The target was a nuclear transport factor 2 family protein from Methylophaga, and the site was a mostly helical patch with a loop beside it. The binder was a 115-residue nanobody, numbered here sequentially rather than by an antibody scheme.

Target sequence: MINDIAQFVESWLTAWNQHDLPEIMSHYSDKLEIYSPMLIKLGITATGKLQGKPVIAEYWQQALIKFPDLHFKLSQVTVGVDCLAISYQSVLNLPATEIMFWDTTGQIYKVIACYGVDRENTL

Starting nanobody: QVQLQESGGGLVQPGGSLRLSCAASGSISSLNAMGWYRQPPGKQREWVATILNSGFKLYADSVKGRFAISRDNAKNTVYLQMNDLKPEDTAVYYCNARKGSDESWGQGTQVTVSS

Modelled complex:
């Protein structure tokens, strides 16, 4: 698992930049949960949490439809204990960091998404 | 919200097949997703299969290769073909539909796999 960090990151970026939802979802556990301030901002959840592979796939399908020119530009990857953080330039050049946790099978089961703020701490 | 009605459940022997149907009260082509969940006896409801607006199909690991989800937009109906049924597939099966924050559930149909 740890030995495949570079391969995972390359595969993950390629899948997103090709808008390949089946390949994107292949990285994730059926038990996936995500935390993102965008879920609150877009009115998808009040808590900023979304749980379940099918509902998250629906959310990401809508994101790909909304941003047909989506292209993530890698900034940095850092590694923790059974997790990593991928920092990249997201849609609209918004800086993003996703902290991803994987299980013993190598599937991502939890994601914490963080976004850049301006001087007013506004997303 | 769309109204959903499941049908096609029943008693079947292990290894058998059933086809569930979910008829919607309105157009399903405008929904973001439709899918199937099941609640086994004494357990929490669990996800089974989903078909997204794009046609992309997702399956829980426990049913991959045995179950197939499909839809017929002209009939506003979603199907679940269940093959190679096992006793652990015994559950009430619920149809689910989603659009934005709106979520709809059917009343459920019983599937029992027993010799």
């Amino acid at each position: 698992m740890i030995n495949d960090i570079a391969q995972f990151v390359e595969s993950w970026l390629t899948a997103w930049n090709q808008h390949d939802l089946p390949e994107i979802m292949s990285h994730y556990s059926d038990k996936l949960e995500i935390y993102s301030p965008m879920l609150i901002k877009l009115g998808i959840t009040a808590t900023g949490k979304l749980q379940g592979k099918p509902v998250i796939a629906e959310y990401w399908q809508q994101a790909l439809i909304k941003f047909p020119d989506l292209h993530f530009k890698l900034s940095q990857v850092t590694v923790g204990v059974d997790c990593l953080a991928i920092s990249y330039q997201s849609v609209l050049n918004l800086p993003a960091t996703e902290i991803m946790f994987w299980d013993t099978t190598g599937q991502i089961y939890k994601v914490i998404a963080c976004y850049g703020v301006d001087r007013e701490n506004t997303l | 919200q769309v109204q959903l009605q499941e049908s096609g459940g029943g008693l079947v022997q292990p290894g058998g097949s059933l086809r569930l149907s979910c008829a919607a009260s309105g157009s399903i082509s405008s929904l973001n997703a439709m899918g199937w969940y099941r609640q086994p006896p004494g357990k929490q409801r669990e996800w089974v299969a989903t078909i997204l607006n794009s046609g992309f199909k997702l399956y829980a690991d426990s049913v991959k290769g045995r179950f197939a989800i499909s839809r017929d937009n002209a009939k506003n109906t979603v199907y679940l073909q269940m093959n190679d049924l096992k006793p652990e597939d015994t559950a009430v099966y619920y149809c689910n539909a989603r659009k934005g924050s709106d979520e709809s559930w059917g009343q459920g149909t019983q599937v029992t796999v027993s010799s």

At the start, the binder's Phe56 and Leu58 in CDR2 covered target Leu21, Pro22 and Met25, while its Trp47 and Thr50 rested against target Pro54. Its Asn32, Leu52, Ser54 and Arg98 met the target helix bearing Glu58 and Gln61. All structures and effects described here were computed, with no experimental confirmation.

## Variant 1: Leu52Gly, Asn53Arg, Ser54Asp, Gly100Ser

Per the model, binding moved downward from the starting design after Leu52Gly, Asn53Arg, Ser54Asp and Gly100Ser. Leu52 had lain against target Ala57, Glu58 and Gln61, whereas glycine made no lasting contact. Asp54 kept the hydrogen bond to target Gln61, and binder Phe56 traded target Pro22 for Gln61. Losing the leucine was a plausible cause, though this variant did not isolate it.

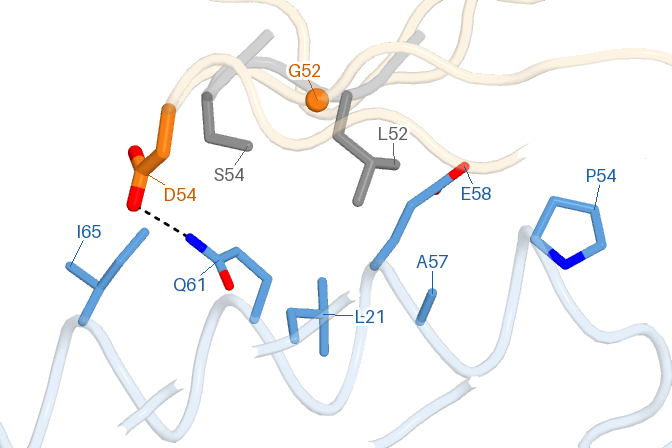
Leu52Gly and Ser54Asp near target Ala57, Glu58 and Gln61, with old side chains in gray, new ones in orange and target residues in blue. These views use one predicted model apiece and draw its polar contacts as dashes; only those that persist from model to model count as bonds in the text.

## Variant 2: Asn32Ile

Once Asn32Ile was in the sequence, predicted affinity was lower. Both side chains at this CDR1 position leaned on target Glu58, so the contacts alone did not explain the drop. An amide probably made a better neighbor for the carboxylate than a branched hydrocarbon did.

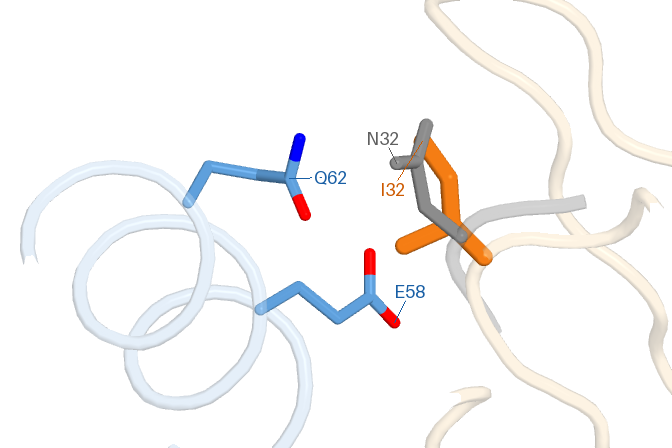
Asn32Ile beside target Glu58 and Gln62.

## Variant 3: Asn32Glu, Leu52Asn, Phe56Leu, Arg98Tyr

The variant with Asn32Glu, Leu52Asn, Phe56Leu and Arg98Tyr was expected to bind far more weakly than the working design, still the starting sequence. It could not be placed reliably on the target. In the earlier arrangement, it would have removed Arg98's salt bridge to target Glu58, put another acid beside that glutamate and thinned the hydrophobic face of CDR2. Any of these could have contributed.

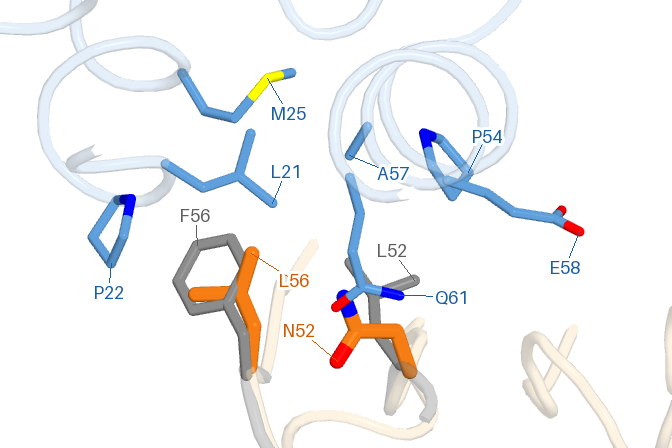
Phe56Leu and Leu52Asn laid onto the earlier pose, near target Leu21, Pro22, Ala57 and Gln61.

## Variant 4: Ala33Leu

Ala33Leu left the binder's modelled hold about as it was, and was not kept. The CDR1 alanine had only grazed target Glu58, while leucine settled against both Val55 and Glu58. Binder Leu58 also reached target Ala57, but Arg98 lost its salt bridge, so the gains and the loss may have cancelled.

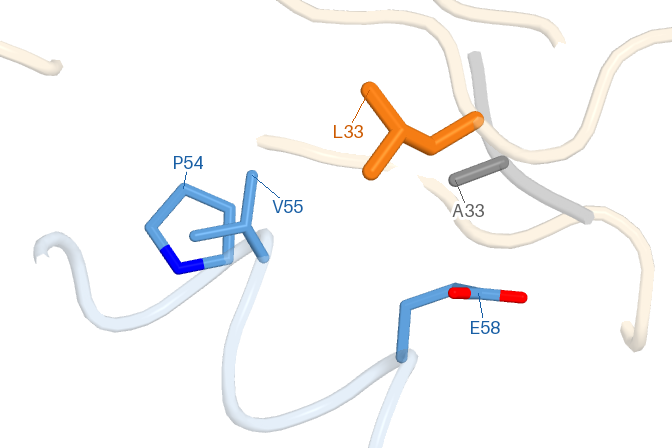
Ala33Leu with target Pro54, Val55 and Glu58.

## Variant 5: Ala33Leu, Ser54Asn, Lys57Ile, Gly100Arg

Computed binding moved upward with Ala33Leu, Ser54Asn, Lys57Ile and Gly100Arg, and all four entered the working design. Leu33 again met target Val55 and Glu58, and the Arg98 salt bridge again disappeared. Asn54 kept the hydrogen bond to target Gln61 and added close contact with it. Position 57 stayed off the interface, and Arg100 merely brushed target Gly43. Since Ala33Leu alone had been neutral, the gain presumably needed at least one of the others.

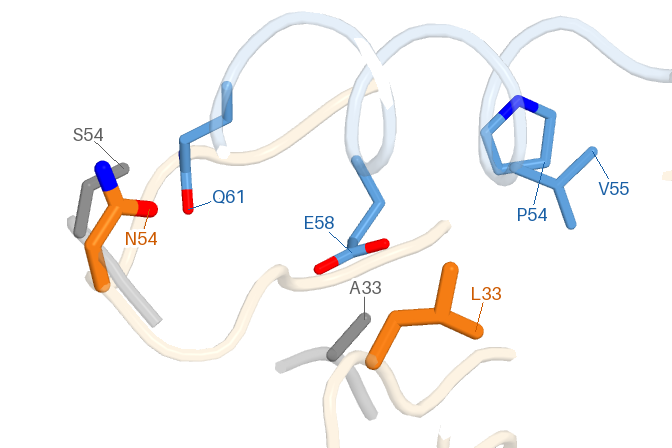
Ala33Leu and Ser54Asn with target Pro54, Val55, Glu58 and Gln61.

## Variant 6: Asn53Ser, Asn54Ser, Leu58Phe, Arg100Gly

With Asn53Ser, Asn54Ser, Leu58Phe and Arg100Gly in place, predicted affinity fell below that of the new working design. Both serines hydrogen-bonded to target Gln61, although position 54 lost its snug fit there. Phe58 spread across target Leu21, Pro22, Met25 and Ala57, where leucine had engaged Met25. The broader contact did not translate into a gain, and no single cause stood out.

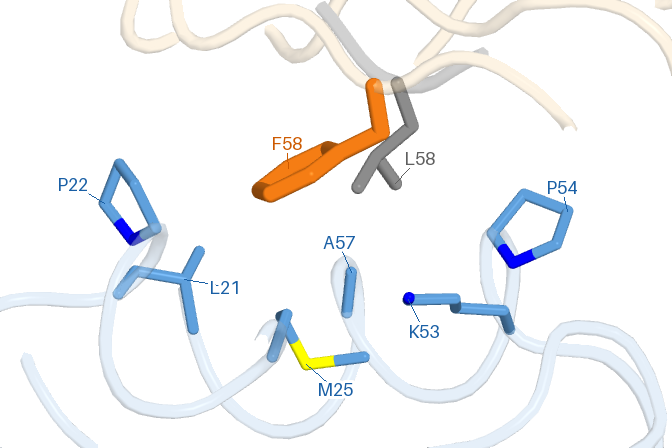
Leu58Phe among target Leu21, Pro22, Met25 and Ala57.

## Variant 7: Thr50Lys, Asn54Asp, Arg98Ile, Ser101Arg

Thr50Lys, Asn54Asp, Arg98Ile and Ser101Arg gave a variant expected to bind much more weakly than the working design. No dependable complex emerged. Binder Thr50, Asn54 and Arg98 had contacted target Pro54, Gln61 and Val55 respectively, while Ser101 had no regular partner. A long, charged lysine may have fitted poorly against the proline, but its effect could not be separated from the rest.

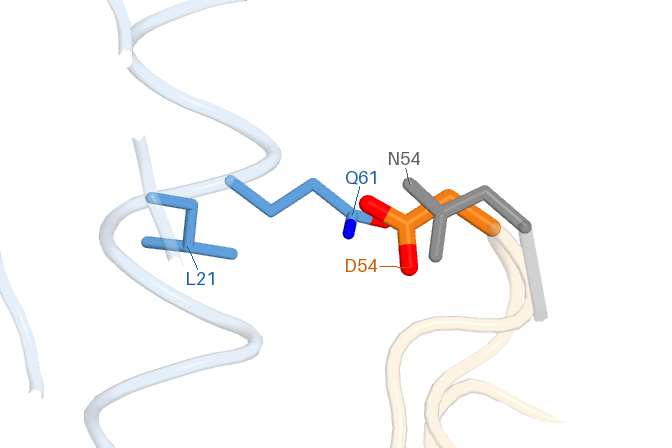
Asn54Asp laid onto the earlier pose, with target Leu21 and Gln61.

## Variant 8: Leu33Phe

Leu33Phe left the predicted hold looser than the working design's. The ring kept leucine's contacts with target Val55 and Glu58 and extended to Pro54. Given that alanine and leucine had performed alike, the likely reading was that this space accepted an aliphatic side chain but was crowded by a rigid aromatic one.

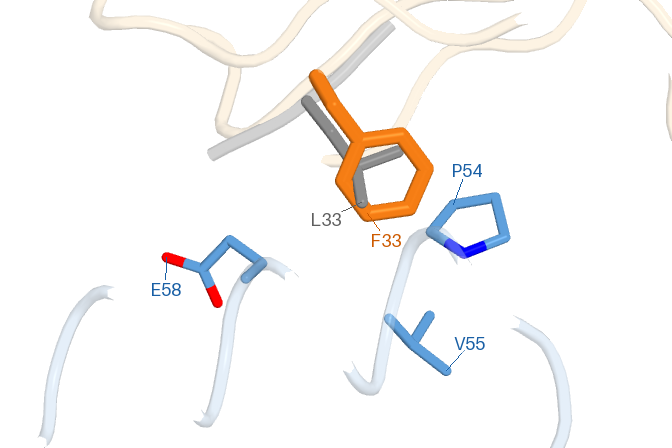
Leu33Phe facing target Pro54, Val55 and Glu58.

## Variant 9: Leu58Glu

Per the model, binding moved sharply downward from the working design after Leu58Glu. Leucine had rested on target Met25, and with glutamate the binder's placement became uncertain. Burying a carboxylate against methionine would strip away its water without supplying a countercharge, which probably accounted for the loss.

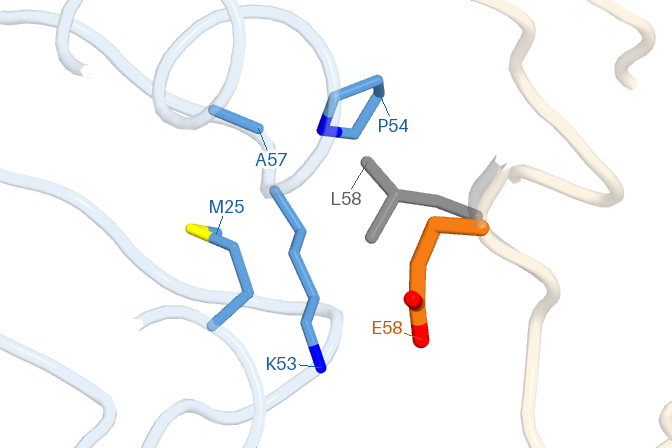
Leu58Glu laid onto the earlier pose, near target Met25, Lys53, Pro54 and Ala57.

## Variant 10: Asn32Leu, Leu52Val, Asn54Gln, Leu58Gly

Once Asn32Leu, Leu52Val, Asn54Gln and Leu58Gly were introduced, computed affinity was far lower than the working design's. The binder docked differently. The substituted positions gave up their contacts with target Glu58, Gln61 and Met25, and Val52 and Gly58 only skimmed the region around target Ile40. Changing polar and hydrophobic contacts together apparently left too little to hold the original orientation.

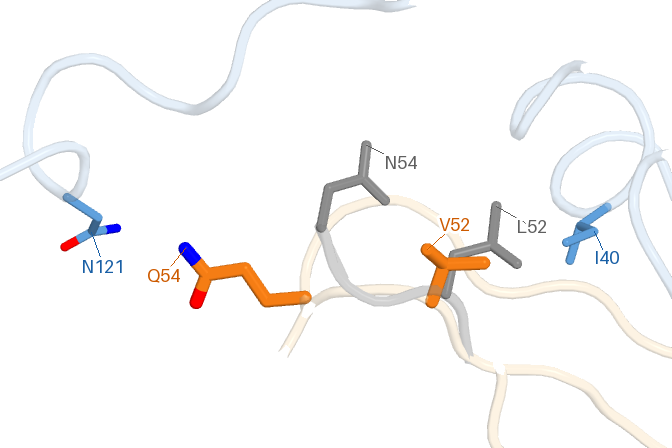
Leu52Val and Asn54Gln near target Ile40 and Asn121, with the old binder laid onto the new pose.

## Variant 11: Phe56Ile

The Phe56Ile variant was expected to bind more tightly, and it became the working design. Isoleucine covered target Leu21 and Pro22 just as phenylalanine had, so the contacts offered no clear explanation. The smaller, branched side chain may simply have matched this nonpolar surface better than a flat ring.

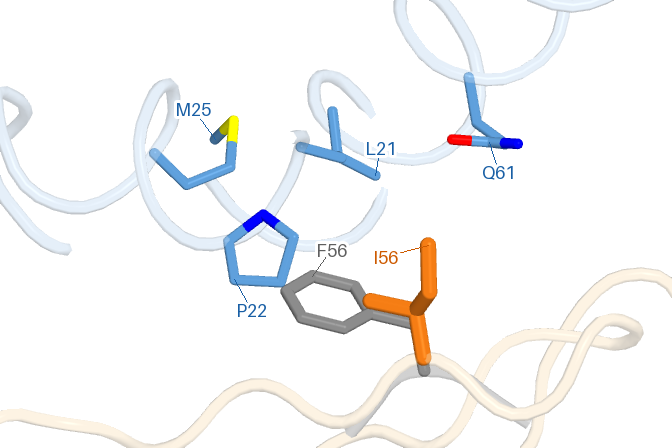
Phe56Ile with target Leu21, Pro22, Met25 and Gln61.

## Variant 12: Leu58Asn

Leu58Asn left the modelled hold far looser than the working design's. With the leucine gone from target Met25, there was again no trustworthy placement. Because asparagine is neutral, charge alone was unlikely to explain the earlier glutamate result. Both pointed to a need for hydrophobic surface here.

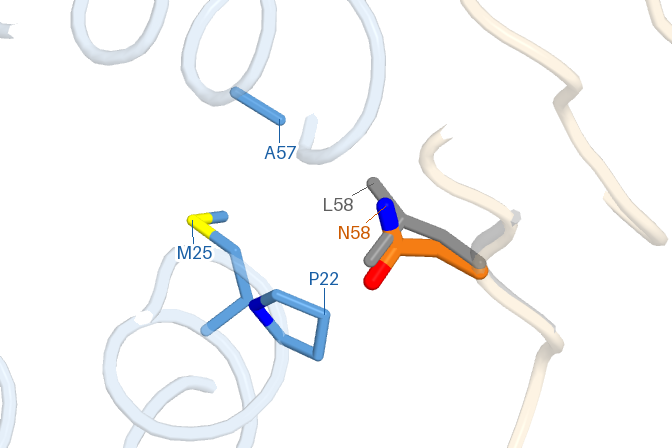
Leu58Asn laid onto the earlier pose, beside target Pro22, Met25 and Ala57.

## Variant 13: Arg100Leu

Predicted binding moved upward after Arg100Leu, which was carried into the working design. The CDR3 arginine had no stable contact by this stage, whereas Leu100 hydrogen-bonded to target Glu58 through its backbone. Binder Arg98 regained its salt bridge to that glutamate, Leu52 closed against target Gln61, and Asn54 re-formed its hydrogen bond there. As leucine's own bond used the main chain, the benefit probably came from how the loop settled.

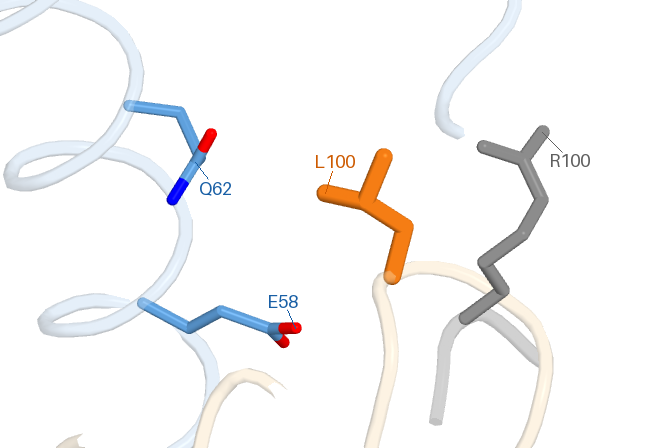
Arg100Leu next to target Glu58 and Gln62.

## Variant 14: Asn32Lys

With Asn32Lys in the sequence, expected affinity was lower than the working design's. Lysine still lay against target Glu58 but lacked asparagine's hydrogen bond to it. The binder's Arg98 salt bridge and Leu100 backbone bond vanished too. Despite its complementary charge, the longer side chain seemed to disturb the network around the glutamate.

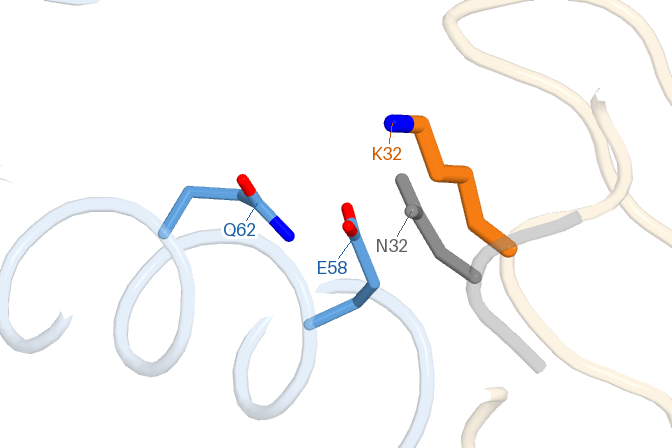
Asn32Lys with target Glu58 and Gln62.

## Variant 15: Leu100Phe

The Leu100Phe variant was predicted to bind about as tightly as the working design, so leucine stayed. Phenylalanine preserved the backbone hydrogen bond to target Glu58 and also pressed against Glu58 and Gln62. The added contact brought no evident benefit, consistent with the backbone doing the useful work.

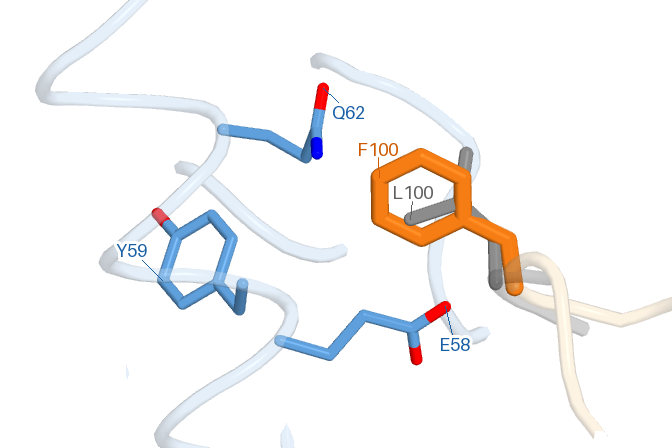
Leu100Phe near target Glu58, Tyr59 and Gln62.

## Variant 16: Leu52Ser

Leu52Ser left the computed hold much looser than the working design's. Leucine had sat against target Gln61, which serine scarcely reached. The penalty was large for that change in contact, suggesting that leucine's bulk also supported CDR2 or sheltered nearby hydrogen bonds.

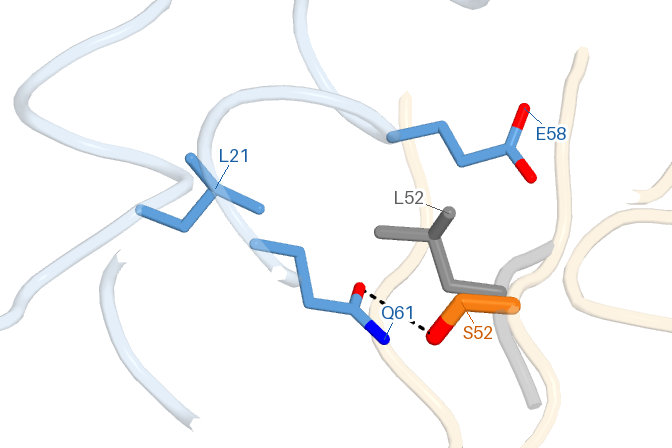
Leu52Ser with target Leu21, Glu58 and Gln61.

## The resulting design and what the target favored

The best design was variant 13, carrying Ala33Leu, Ser54Asn, Phe56Ile, Lys57Ile and Gly100Leu relative to the start. It was predicted to bind far better than the starting nanobody, with a confidently modelled interface.

Final sequence: QVQLQESGGGLVQPGGSLRLSCAASGSISSLNLMGWYRQPPGKQREWVATILNNGIILYADSVKGRFAISRDNAKNTVYLQMNDLKPEDTAVYYCNARKLSDESWGQGTQVTVSS

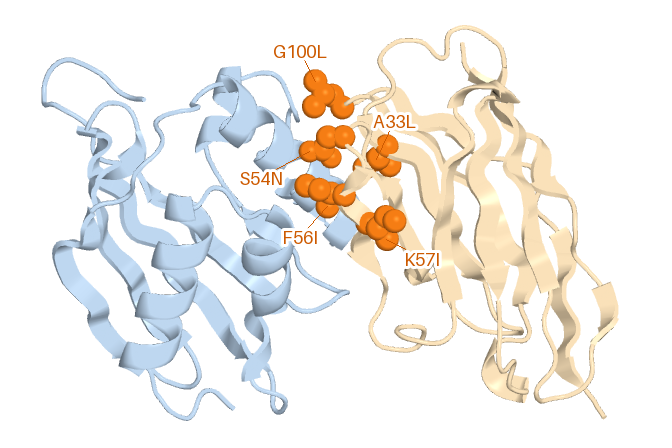
The whole final complex, with the target in pale blue, the binder in pale orange and side chains that differ from the start as orange spheres.

The predictions favored aliphatic side chains in CDR2: Leu58 on target Met25, Ile56 on target Leu21 and Pro22, and Leu52 against target Gln61. Binder Asn53 and Asn54 supplied hydrogen bonds to that glutamine. Binder Trp47 and Thr50 covered target Pro54, though neither was tested alone.

Around target Glu58, the preferred arrangement combined a small amide at binder position 32, a salt bridge from Arg98 and a backbone hydrogen bond from position 100, where leucine and phenylalanine served about equally.

The predictions argued against polar replacements for binder Leu52 or Leu58 above all, and also against phenylalanine at position 33 and isoleucine or lysine at position 32. Neither extra contact nor an opposite charge was enough by itself to improve modelled binding.